Target, an enoyl-CoA hydratase/isomerase from Alphaproteobacteria (possibly a single domain of it): MTGLKIERHAAICLLTIDRTETRNALDAATSHALDVAITAAEDDPEIGALVITGAGDRAFCAGMDLKEAAQIGAGHGLVPGRGFGGVTERKRSKPLIAAVNGTAVAGGFEIMMACDMVFAADHALMGLSEVKRGLFAFAGGIQRLARQVPRATALAMIMTGELLPARRLYELGIVTEVLPGPELLARTLAVTGAMLENSWEAIRNGRELYELASGMDIDTALAVGNAWGKATLSSADSREGVAAYTQKREARFTRD

Starting design, a 64-residue minibinder: RKLTPREQVLKQIDDLERAKNGQIEADIPAVKALVKDLKENYPLWLEVFKLLVKSKGVERFVEF

Here is the predicted structure of the unmutated complex.
């Protein structure tokens, strides 16, 4: 029995971690189900993006199920080549958006940090509490903080294990938008749906260029961008977008 | 289904990075087949591939 609910909202695949008795911690079965669901959505031409959230209002994800880890060993939530929950080290073409409905801690914070946009409930608390249990975050949280957050703030989060409110993560640029809890999912789906009115090909190309460039020196990044642009400018959607604009009509983009 | 040139380039770069890190063995015949296809049919994607190969430090697996 997996703790993952899968729903479709138009072109959005909605993934809900539903293990509220464990604050939505991932066991091995739920991590596997999540990995399979993301792979299926990546391959489904009718899905343009994914949204991940937690069931209830208390937790988004508390990370690894520690009772199961004690029984079957650490690392049970890791998927080879794709990381914790099949998310934290996964290469994706389609956007993954987080609706952080409550506490996102440890591996749950690491999943959140792997998402492309992050919407959060105003009551959500977030951070890397691993040091309080003699562990450290090894599934992407530290690596992403190092790239997105000033050193002193990142190390404070890592070394103290303290959780920060969603508003603070918004000020740091990690959270895209903060909302009242009851409005969170509807807003997340609305923004995602509006995004998918654009060319899906253009969204994927822009997102991929961002990911490719983020680890490069600026001159290399610009050269890659020029080559990427030349390779993608002759696409059907780019031609349709220009033609529709010139002809003063609505563009009709392909879905793949 | 057939992968687009974009998908093939990104997949091969990912595979070569994993091979560089010792996670898998490099599939040199697959790399050669991709380079040949890009030369013949998708020269703009060949230029993308060349730049990514260089930026990721996986040149030793690729003969252009």
């Amino acid at each position: 029995m997996t703790g993952l609910k899968i729903e479709r909202h138009a072109a959005i695949c909605l993934l809900t971690i539903d293990r509220t008795e464990t604050r939505n911690a991932l066991d091995a079965a739920t991590s596997h189900a999540l990995d399979v669901a993301i792979t299926a959505a990546e391959d489904d031409p009718e899905i343009g993006a994914l949204v991940i959230t937690g069931a209830g209002d208390r937790a988004f994800c508390a990370g690894m199920d520690l009772k199961e880890a004690a029984q079957i060993g650490a690392g049970h939530g890791l998927v080879p080549g794709r990381g914790f929950g099949g998310v934290t080290e996964r290469k994706r073409s389609k956007p993954l958006i987080a609706a952080v409905n409550g506490t996102a801690v440890a591996g749950g914070f690491e999943i959140m940090m792997a998402c492309d946009m992050v919407f959060a409930a105003d009551h959500a608390l977030m951070g890397l509490s691993e040091v309080k249990r003699g562990l450290f975050a090894f599934a992407g949280g530290i690596q992403r903080l190092a790239r997105q957050v000033p050193r002193a703030t990142a190390l404070a989060m890592i070394m103290t294990g303290e959780l920060l409110p969603a508003r603070r993560l918004y000020e740091l640029g990690i959270v895209t938008e903060v909302l009242p809890g009851p409005e969170l999912l509807a807003r997340t789906l609305a923004v995602t749906g509006a995004m998918l009115e654009n060319s899906w090909e253009a969204i994927r190309n822009g997102r991929e260029l961002y990911e490719l460039a983020s680890g490069m020196d600026i001159d290399t990044a610009l050269a890659v961008g020029n080559a990427w642009g030349k390779a993608t400018l002759s696409s059907a959607d780019s031609r349709e977008g220009v033609a529709a604009y010139t002809q003063k009509r609505e563009a009709r983009f392909t879905r793949d | 289904r057939k992968l687009t040139p974009r998908e093939q380039v990104l997949k091969q770069i990912d595979d070569l990075e994993r091979a560089k890190n010792g996670q898998i063995e490099a599939d040199i015949p697959a790399v050669k087949a991709l380079v040949k296809d890009l030369k013949e049919n998708y020269p703009l994607w060949l230029e993308v591939f060349k730049l990514l190969v260089k930026s990721k430090g996986v040149e030793r697996f690729v003969e252009f």

The site on the target was mostly helical. It included the hydrophobic residues Leu212, Met216, Val224, Ala227, Trp228 and Ala231, the charged or polar Arg204, Asn205, Glu208 and Lys230, and the loop residues Gly81 and Lys91. None of these binders was made or assayed, so all structures and binding effects are predictions. Each mutant was built from and compared with the best design so far, called the parent. The starting design could not be placed reliably on the target.

## Mutant 1: Ser55 to Ala

Changing Ser55 to Ala in the binder's third helix gave a predicted gain. The binder now took up a defined position, with Ala55 just grazing the target's Met216 and Thr220. Alanine favors a helix more than serine does and has no hydroxyl to satisfy, which may have mattered more than such light contact. This mutant became the parent.

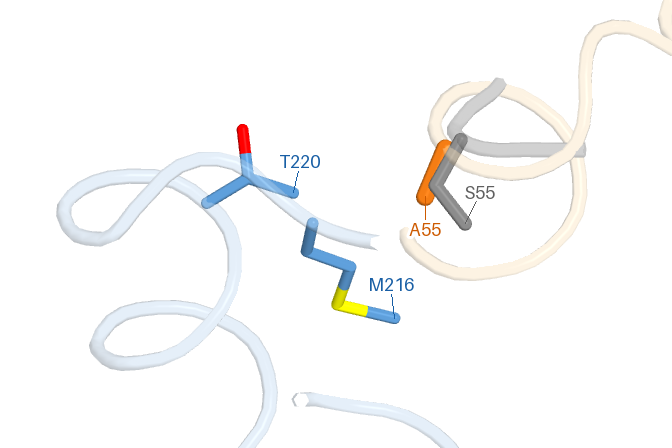
Ser55 to Ala, with the old side chain in gray, the new one in orange, and the target's Met216 and Thr220 in blue. Each close-up shows one of several predicted models, with close polar atoms joined by dashes; a bond that most other predictions lack is treated as absent in the text.

## Mutant 2: Leu10 to Phe, Ala55 to Met

Combining Leu10 to Phe with Ala55 to Met made predicted binding much weaker. In the parent, Leu10 in the first helix lay against the target's Glu208 and Trp228, but the mutant had no dependable binding mode. Both substitutions added bulk, so crowding was plausible, though neither could be blamed individually.

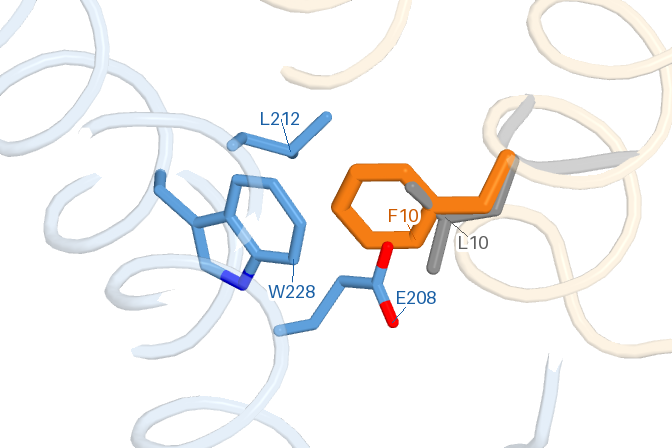
Leu10 to Phe, overlaid on the parent's pose, with the target's Glu208, Leu212 and Trp228.

## Mutant 3: Leu10 to Gln, Glu17 to Asp

Leu10 to Gln and Glu17 to Asp, both in the first helix, together produced a large predicted loss. The complex was no longer well defined. Glutamine put a polar amide where leucine had met the target's Trp228, while aspartate shortened a side chain that had only brushed the target's Lys91. Either could have contributed.

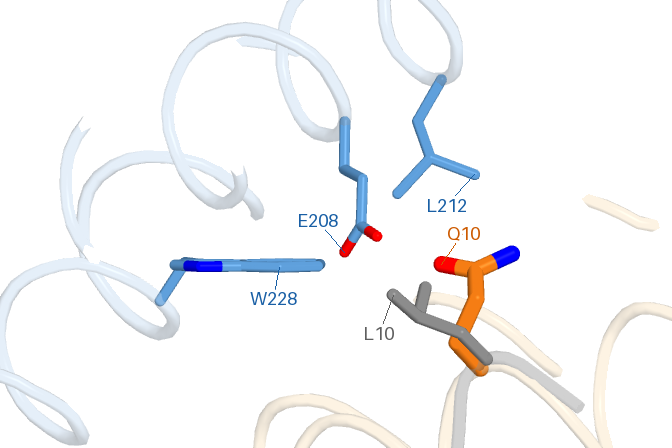
Leu10 to Gln, shown with the target's Glu208, Leu212 and Trp228.

## Mutant 4: Leu44 to Ile, Ala55 to Lys

Pairing Leu44 to Ile with Ala55 to Lys was expected to reduce affinity sharply. Leu44, in the third helix, had rested against the target's Lys230 and Ala231, and the mutant could not be placed with confidence. Isoleucine moved a branch next to the backbone, and lysine brought length and charge to a position near the target's Met216. Their effects could not be separated.

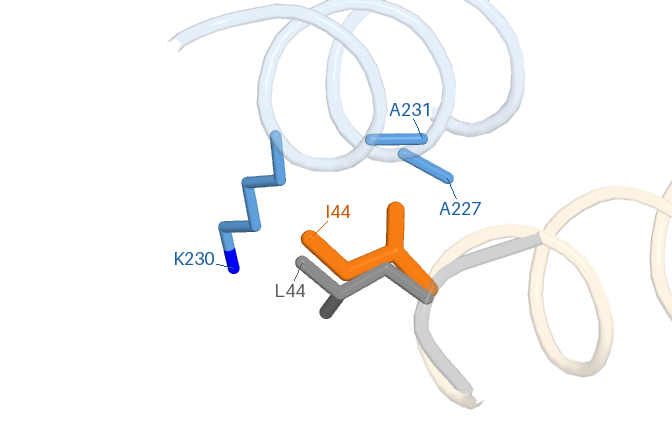
Leu44 to Ile, overlaid on the parent's pose, with the target's Ala227, Lys230 and Ala231.

## Mutant 5: Trp45 to Phe

The substitution of Trp45 to Phe was predicted to be harmful. This third-helix tryptophan had covered the target's Trp228, Ala231 and Thr232, and without it the binder's position became uncertain. Phenylalanine kept the aromatic character, but its smaller ring probably could not span the same surface.

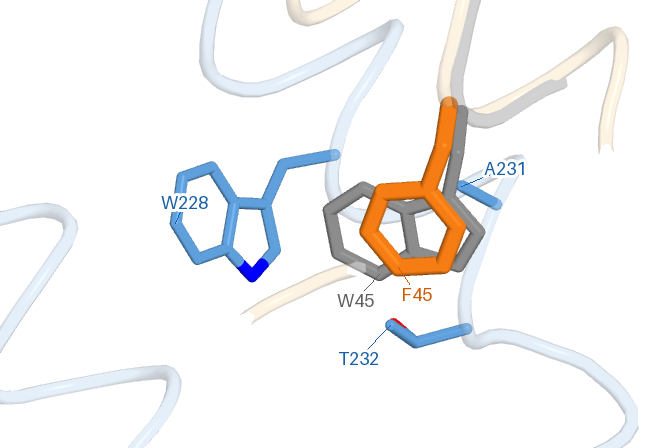
Trp45 to Phe, with Trp228, Ala231 and Thr232 of the target.

## Mutant 6: Arg6 to Tyr

Predicted binding was weaker with Arg6 to Tyr. In the parent's first helix, Arg6 had leaned on the target's Trp228 and Arg204, putting like charges close together. Tyrosine removed that repulsion, yet no reliable complex emerged. This suggested that a flexible, positive side chain offered something a rigid, neutral ring did not.

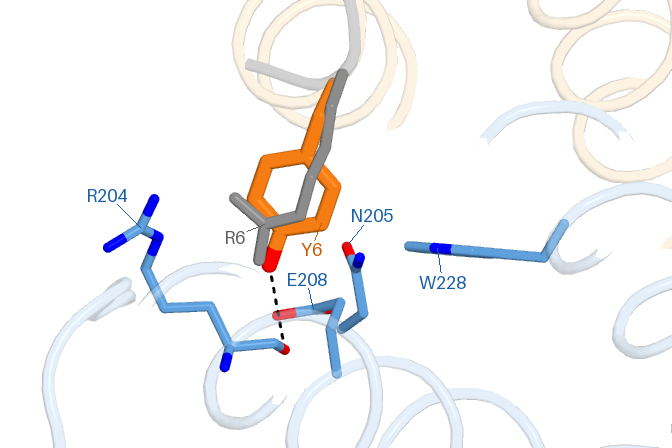
Arg6 to Tyr, with the target's Arg204, Asn205, Glu208 and Trp228.

## Mutant 7: Leu51 to Arg, Leu52 to Phe

A large predicted loss followed when Leu51 to Arg was combined with Leu52 to Phe. Both third-helix leucines had contacted the target's Val224, and Leu52 also reached its Leu212. The mutant had no clear docking position. A charge beside this hydrophobic patch, a bulkier ring within it, or both could have been responsible.

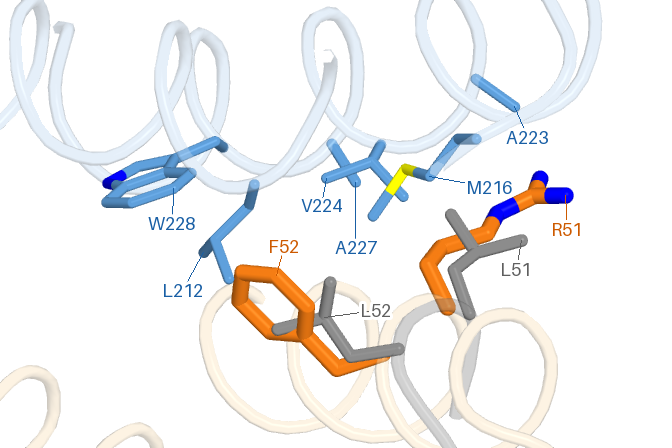
Leu51 to Arg and Leu52 to Phe, with the target's Leu212, Met216, Ala223, Val224, Ala227 and Trp228.

## Mutant 8: Leu52 to Phe

On its own, Leu52 to Phe was expected to hurt badly. The binder again lacked a defined position, so this substitution was enough to disrupt the modelled interface. The space by the target's Leu212 and Val224 seemed to suit leucine better than a broad, flat ring. Whether Arg51 would have been tolerated in the binder remained unknown.

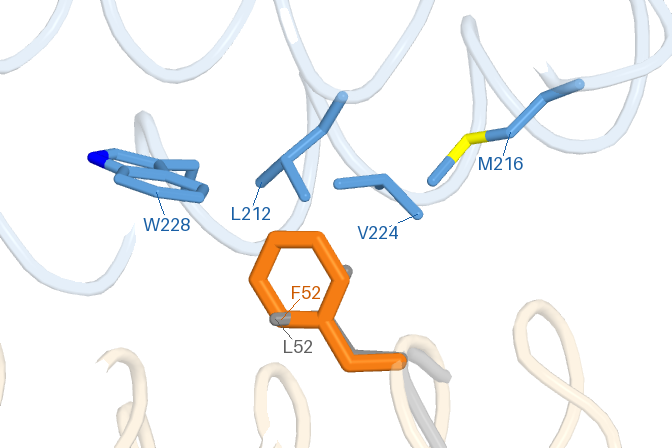
Leu52 to Phe, overlaid on the parent's pose, with the target's Leu212, Met216, Val224 and Trp228.

## Mutant 9: Leu10 to Ala

Trimming Leu10 to Ala left predicted binding far weaker. No trustworthy arrangement of the complex remained. Since alanine suits a helix well, the likelier cause was the loss of the nonpolar bulk that had reached the target's Glu208 and Trp228.

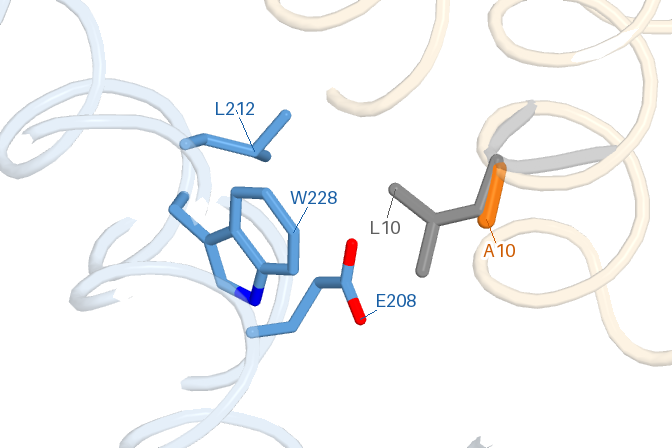
Leu10 to Ala, overlaid on the parent's pose, with the target's Glu208, Leu212 and Trp228.

## Mutant 10: Leu10 to Asp

Leu10 to Asp was predicted to be very harmful. The binder could not be positioned reliably, but the parent's contacts suggested why. A short, charged side chain would be costly to bury against the target's Trp228 and could also repel its Glu208.

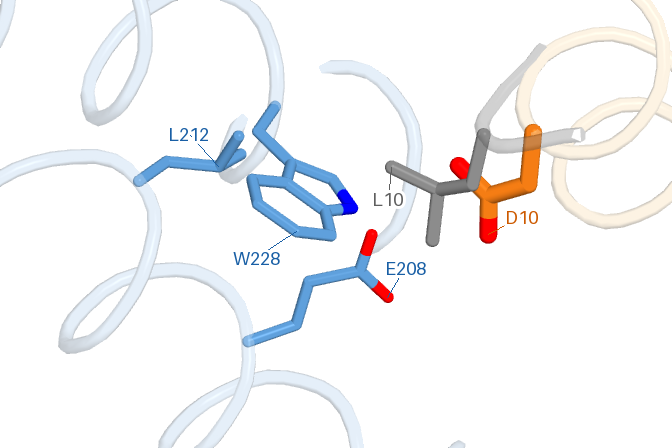
Leu10 to Asp, with Glu208, Leu212 and Trp228 of the target.

## Mutant 11: Arg6 to Lys

Changing Arg6 to Lys was expected to enhance affinity greatly. Lys6 kept the contact with the target's Trp228 and added a hydrogen bond to its Asn205 and a salt bridge with its Glu208. It remained near the target's positive Arg204 but no longer pressed against it. Lysine's compact amino group apparently fitted this polar cluster better than arginine's broad guanidinium. This mutant, carrying Lys6 and Ala55, became the parent.

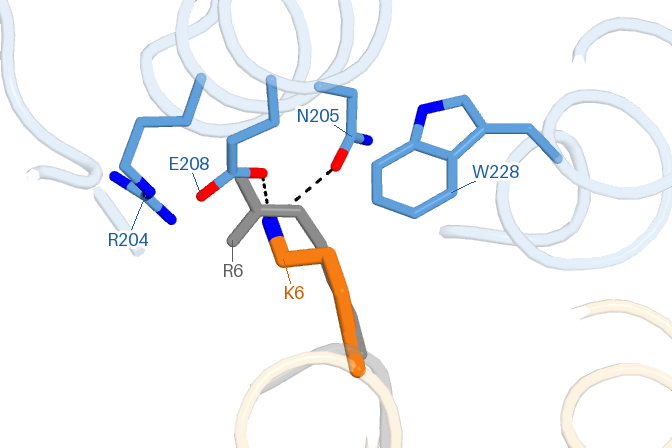
Arg6 to Lys, with the target's Arg204, Asn205, Glu208 and Trp228.

## Mutant 12: Ala55 to Ile

Ala55 to Ile brought a large predicted loss. In the current parent, Ala55 sat against the target's Met216. Isoleucine reached both Met216 and Thr220 on the target, but the binder's Leu52 lost contact with the target's Val224. The larger, branched side chain may have propped the helix away from the surface, gaining local contact at the expense of more useful packing.

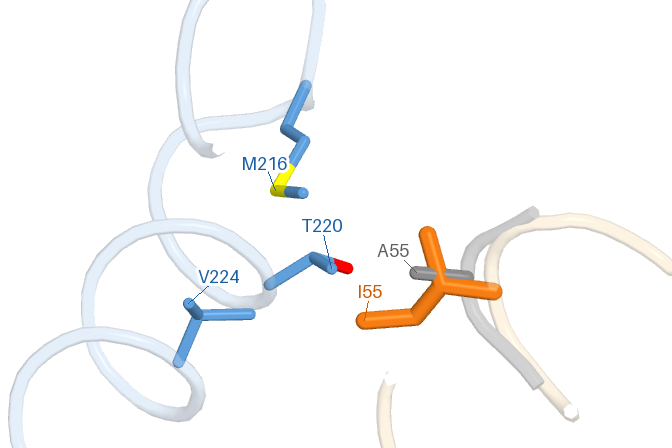
Ala55 to Ile, with the target's Met216, Thr220 and Val224.

## Mutant 13: Asp15 to Leu, Arg60 to Gln

With Asp15 to Leu in the first helix and Arg60 to Gln in a loop, predicted binding was stronger. Neither position made steady contact with the target before or after. Elsewhere, the binder's Arg18 settled against the target's Gly81 and hydrogen-bonded to its backbone, while the binder's Asp14 lost a salt bridge with the target's Lys91.

The benefit was presumably indirect, perhaps through a steadier or slightly shifted first helix, and could not be assigned to either substitution. Both were carried forward in the new parent.

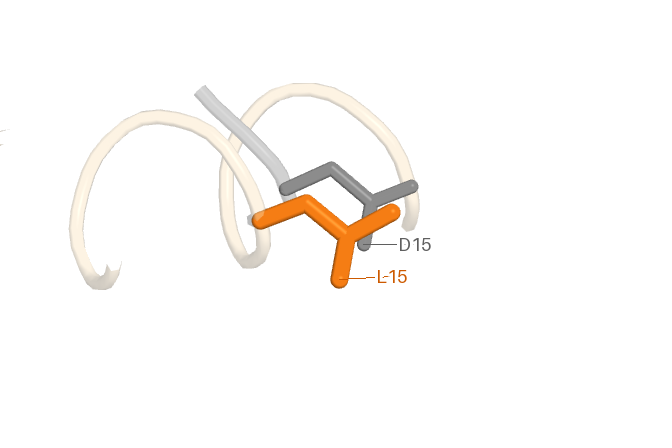
Asp15 to Leu, with no target residue near enough to be drawn.

## Mutant 14: Lys6 to Arg, Phe61 to Tyr

Reverting Lys6 to Arg alongside Phe61 to Tyr was expected to reduce affinity substantially. Arg6 retained the salt bridge with the target's Glu208 and the contact with its Trp228, but not the hydrogen bond to its Asn205. The binder's Leu10, Arg18 and Leu44 also lost their packing against the target's Leu212, Gly81 and Lys230, respectively.

Position 61, in a binder loop, had no lasting target contact with either residue. The earlier comparison of arginine and lysine pointed to position 6, although an effect of Tyr61 could not be excluded.

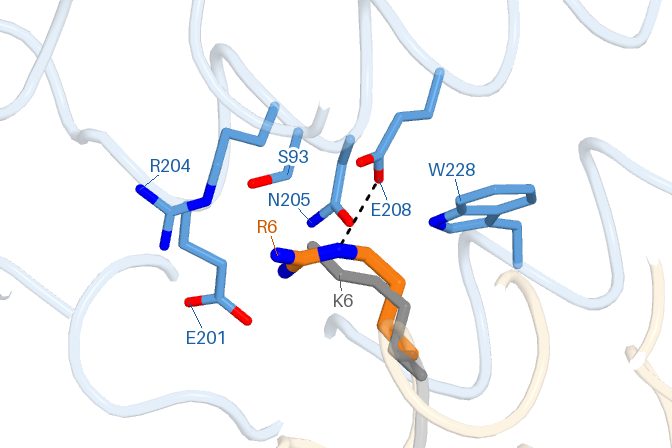
Lys6 to Arg, with the target's Ser93, Glu201, Arg204, Asn205, Glu208 and Trp228.

## Mutant 15: Leu10 to Trp

Enlarging Leu10 to Trp resulted in much weaker predicted binding. The parent's leucine nestled among the target's Glu208, Leu212 and Trp228, whereas the mutant had no well-defined binding mode. The indole was probably too large. Taken with the alanine and aspartate results, this suggested a need for both nonpolar character and intermediate size.

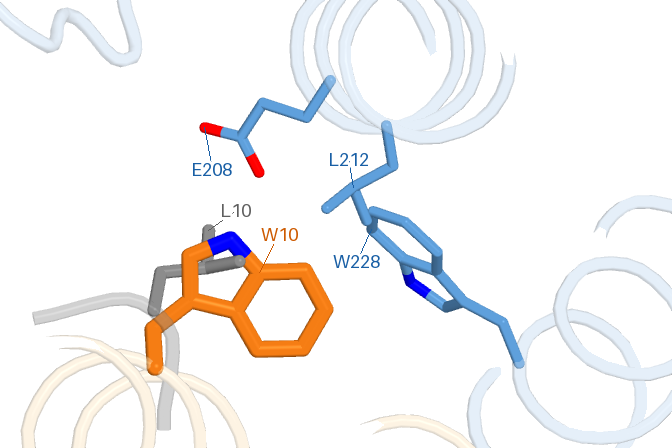
Leu10 to Trp, with the target's Glu208, Leu212 and Trp228.

## Mutant 16: Val48 to Ile

Val48 to Ile, in the third helix, was predicted to be strongly harmful. Both side chains contacted the target's Ala227 and Trp228, and the binder's Lys6 even gained packing against the target's Glu208. The contacts did not explain the loss, although the extra carbon may have strained an already close fit.

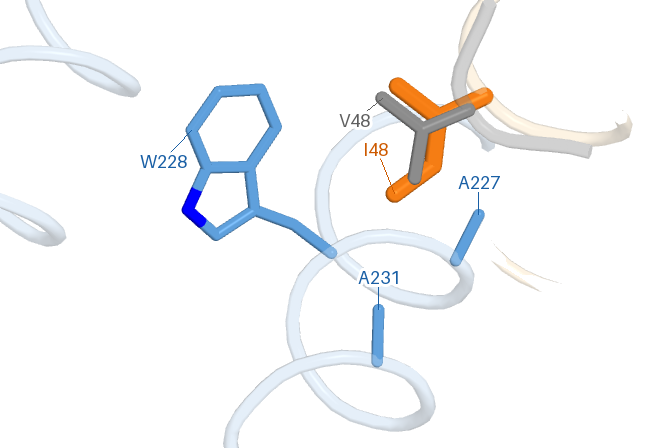
Val48 to Ile, with the target's Ala227, Trp228 and Ala231.

## Mutant 17: Leu44 to Val

Shortening Leu44 to Val was expected to hurt. Valine still met the target's Lys230 and Ala231, and the binder's Glu47 gained contact with the target's Ala227 and a salt bridge with its Lys230. These contacts did not account for the outcome. Valine's shorter reach or lower helix propensity may have outweighed the additions, and the parent was kept.

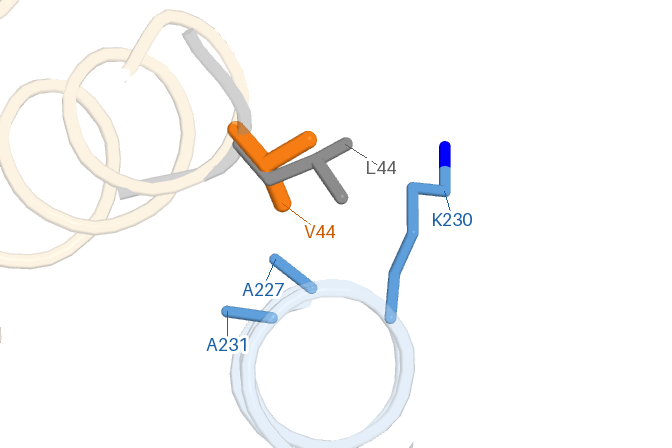
Leu44 to Val, with the target's Ala227, Lys230 and Ala231.

## The final design and what the predictions favored

The best design overall was mutant 13: RKLTPKEQVLKQIDLLERAKNGQIEADIPAVKALVKDLKENYPLWLEVFKLLVKAKGVEQFVEF

It carried Arg6 to Lys, Asp15 to Leu, Ser55 to Ala and Arg60 to Gln. Its predicted binding was far stronger than that of the starting design, and its interface was modelled with confidence.

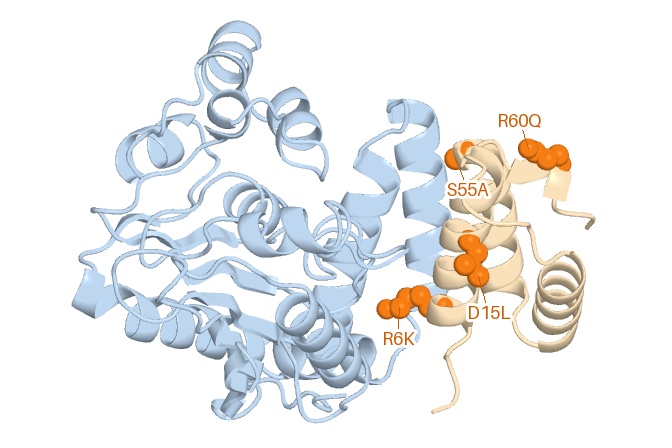
The final complex, with the target in pale blue, the binder in pale orange, and side chains that differ from the start as orange spheres.

The predictions favored a closely fitted hydrophobic face, formed by the binder's first and third helices, around the target's Trp228. That meant leucine at binder position 10, a broad tryptophan at 45 and a compact valine at 48. Leucine was also preferred at 44, against the target's Lys230 and Ala231, and at 52, against its Leu212 and Val224. The binder's Leu51 shared this patch but was never changed alone. At 55, beside the target's Met216, small and nonpolar alanine did best.

At the polar edge, the predictions favored lysine at binder position 6, where it reached the target's Asn205 and Glu208. The binder's Asp14 and Arg18 extended the interface to the target's Lys91 and Gly81, while its Leu15 and Gln60 were favored as a pair without steady contacts of their own.

The binder substitutions to avoid were those adding bulk at 10, 48, 52 or 55, shrinking 10, 44 or 45, putting a negative charge at 10, or placing tyrosine at 6. Even conservative hydrophobic swaps were predicted to be costly, so this target appeared to reward side chains of matching size and shape more than additional contacts.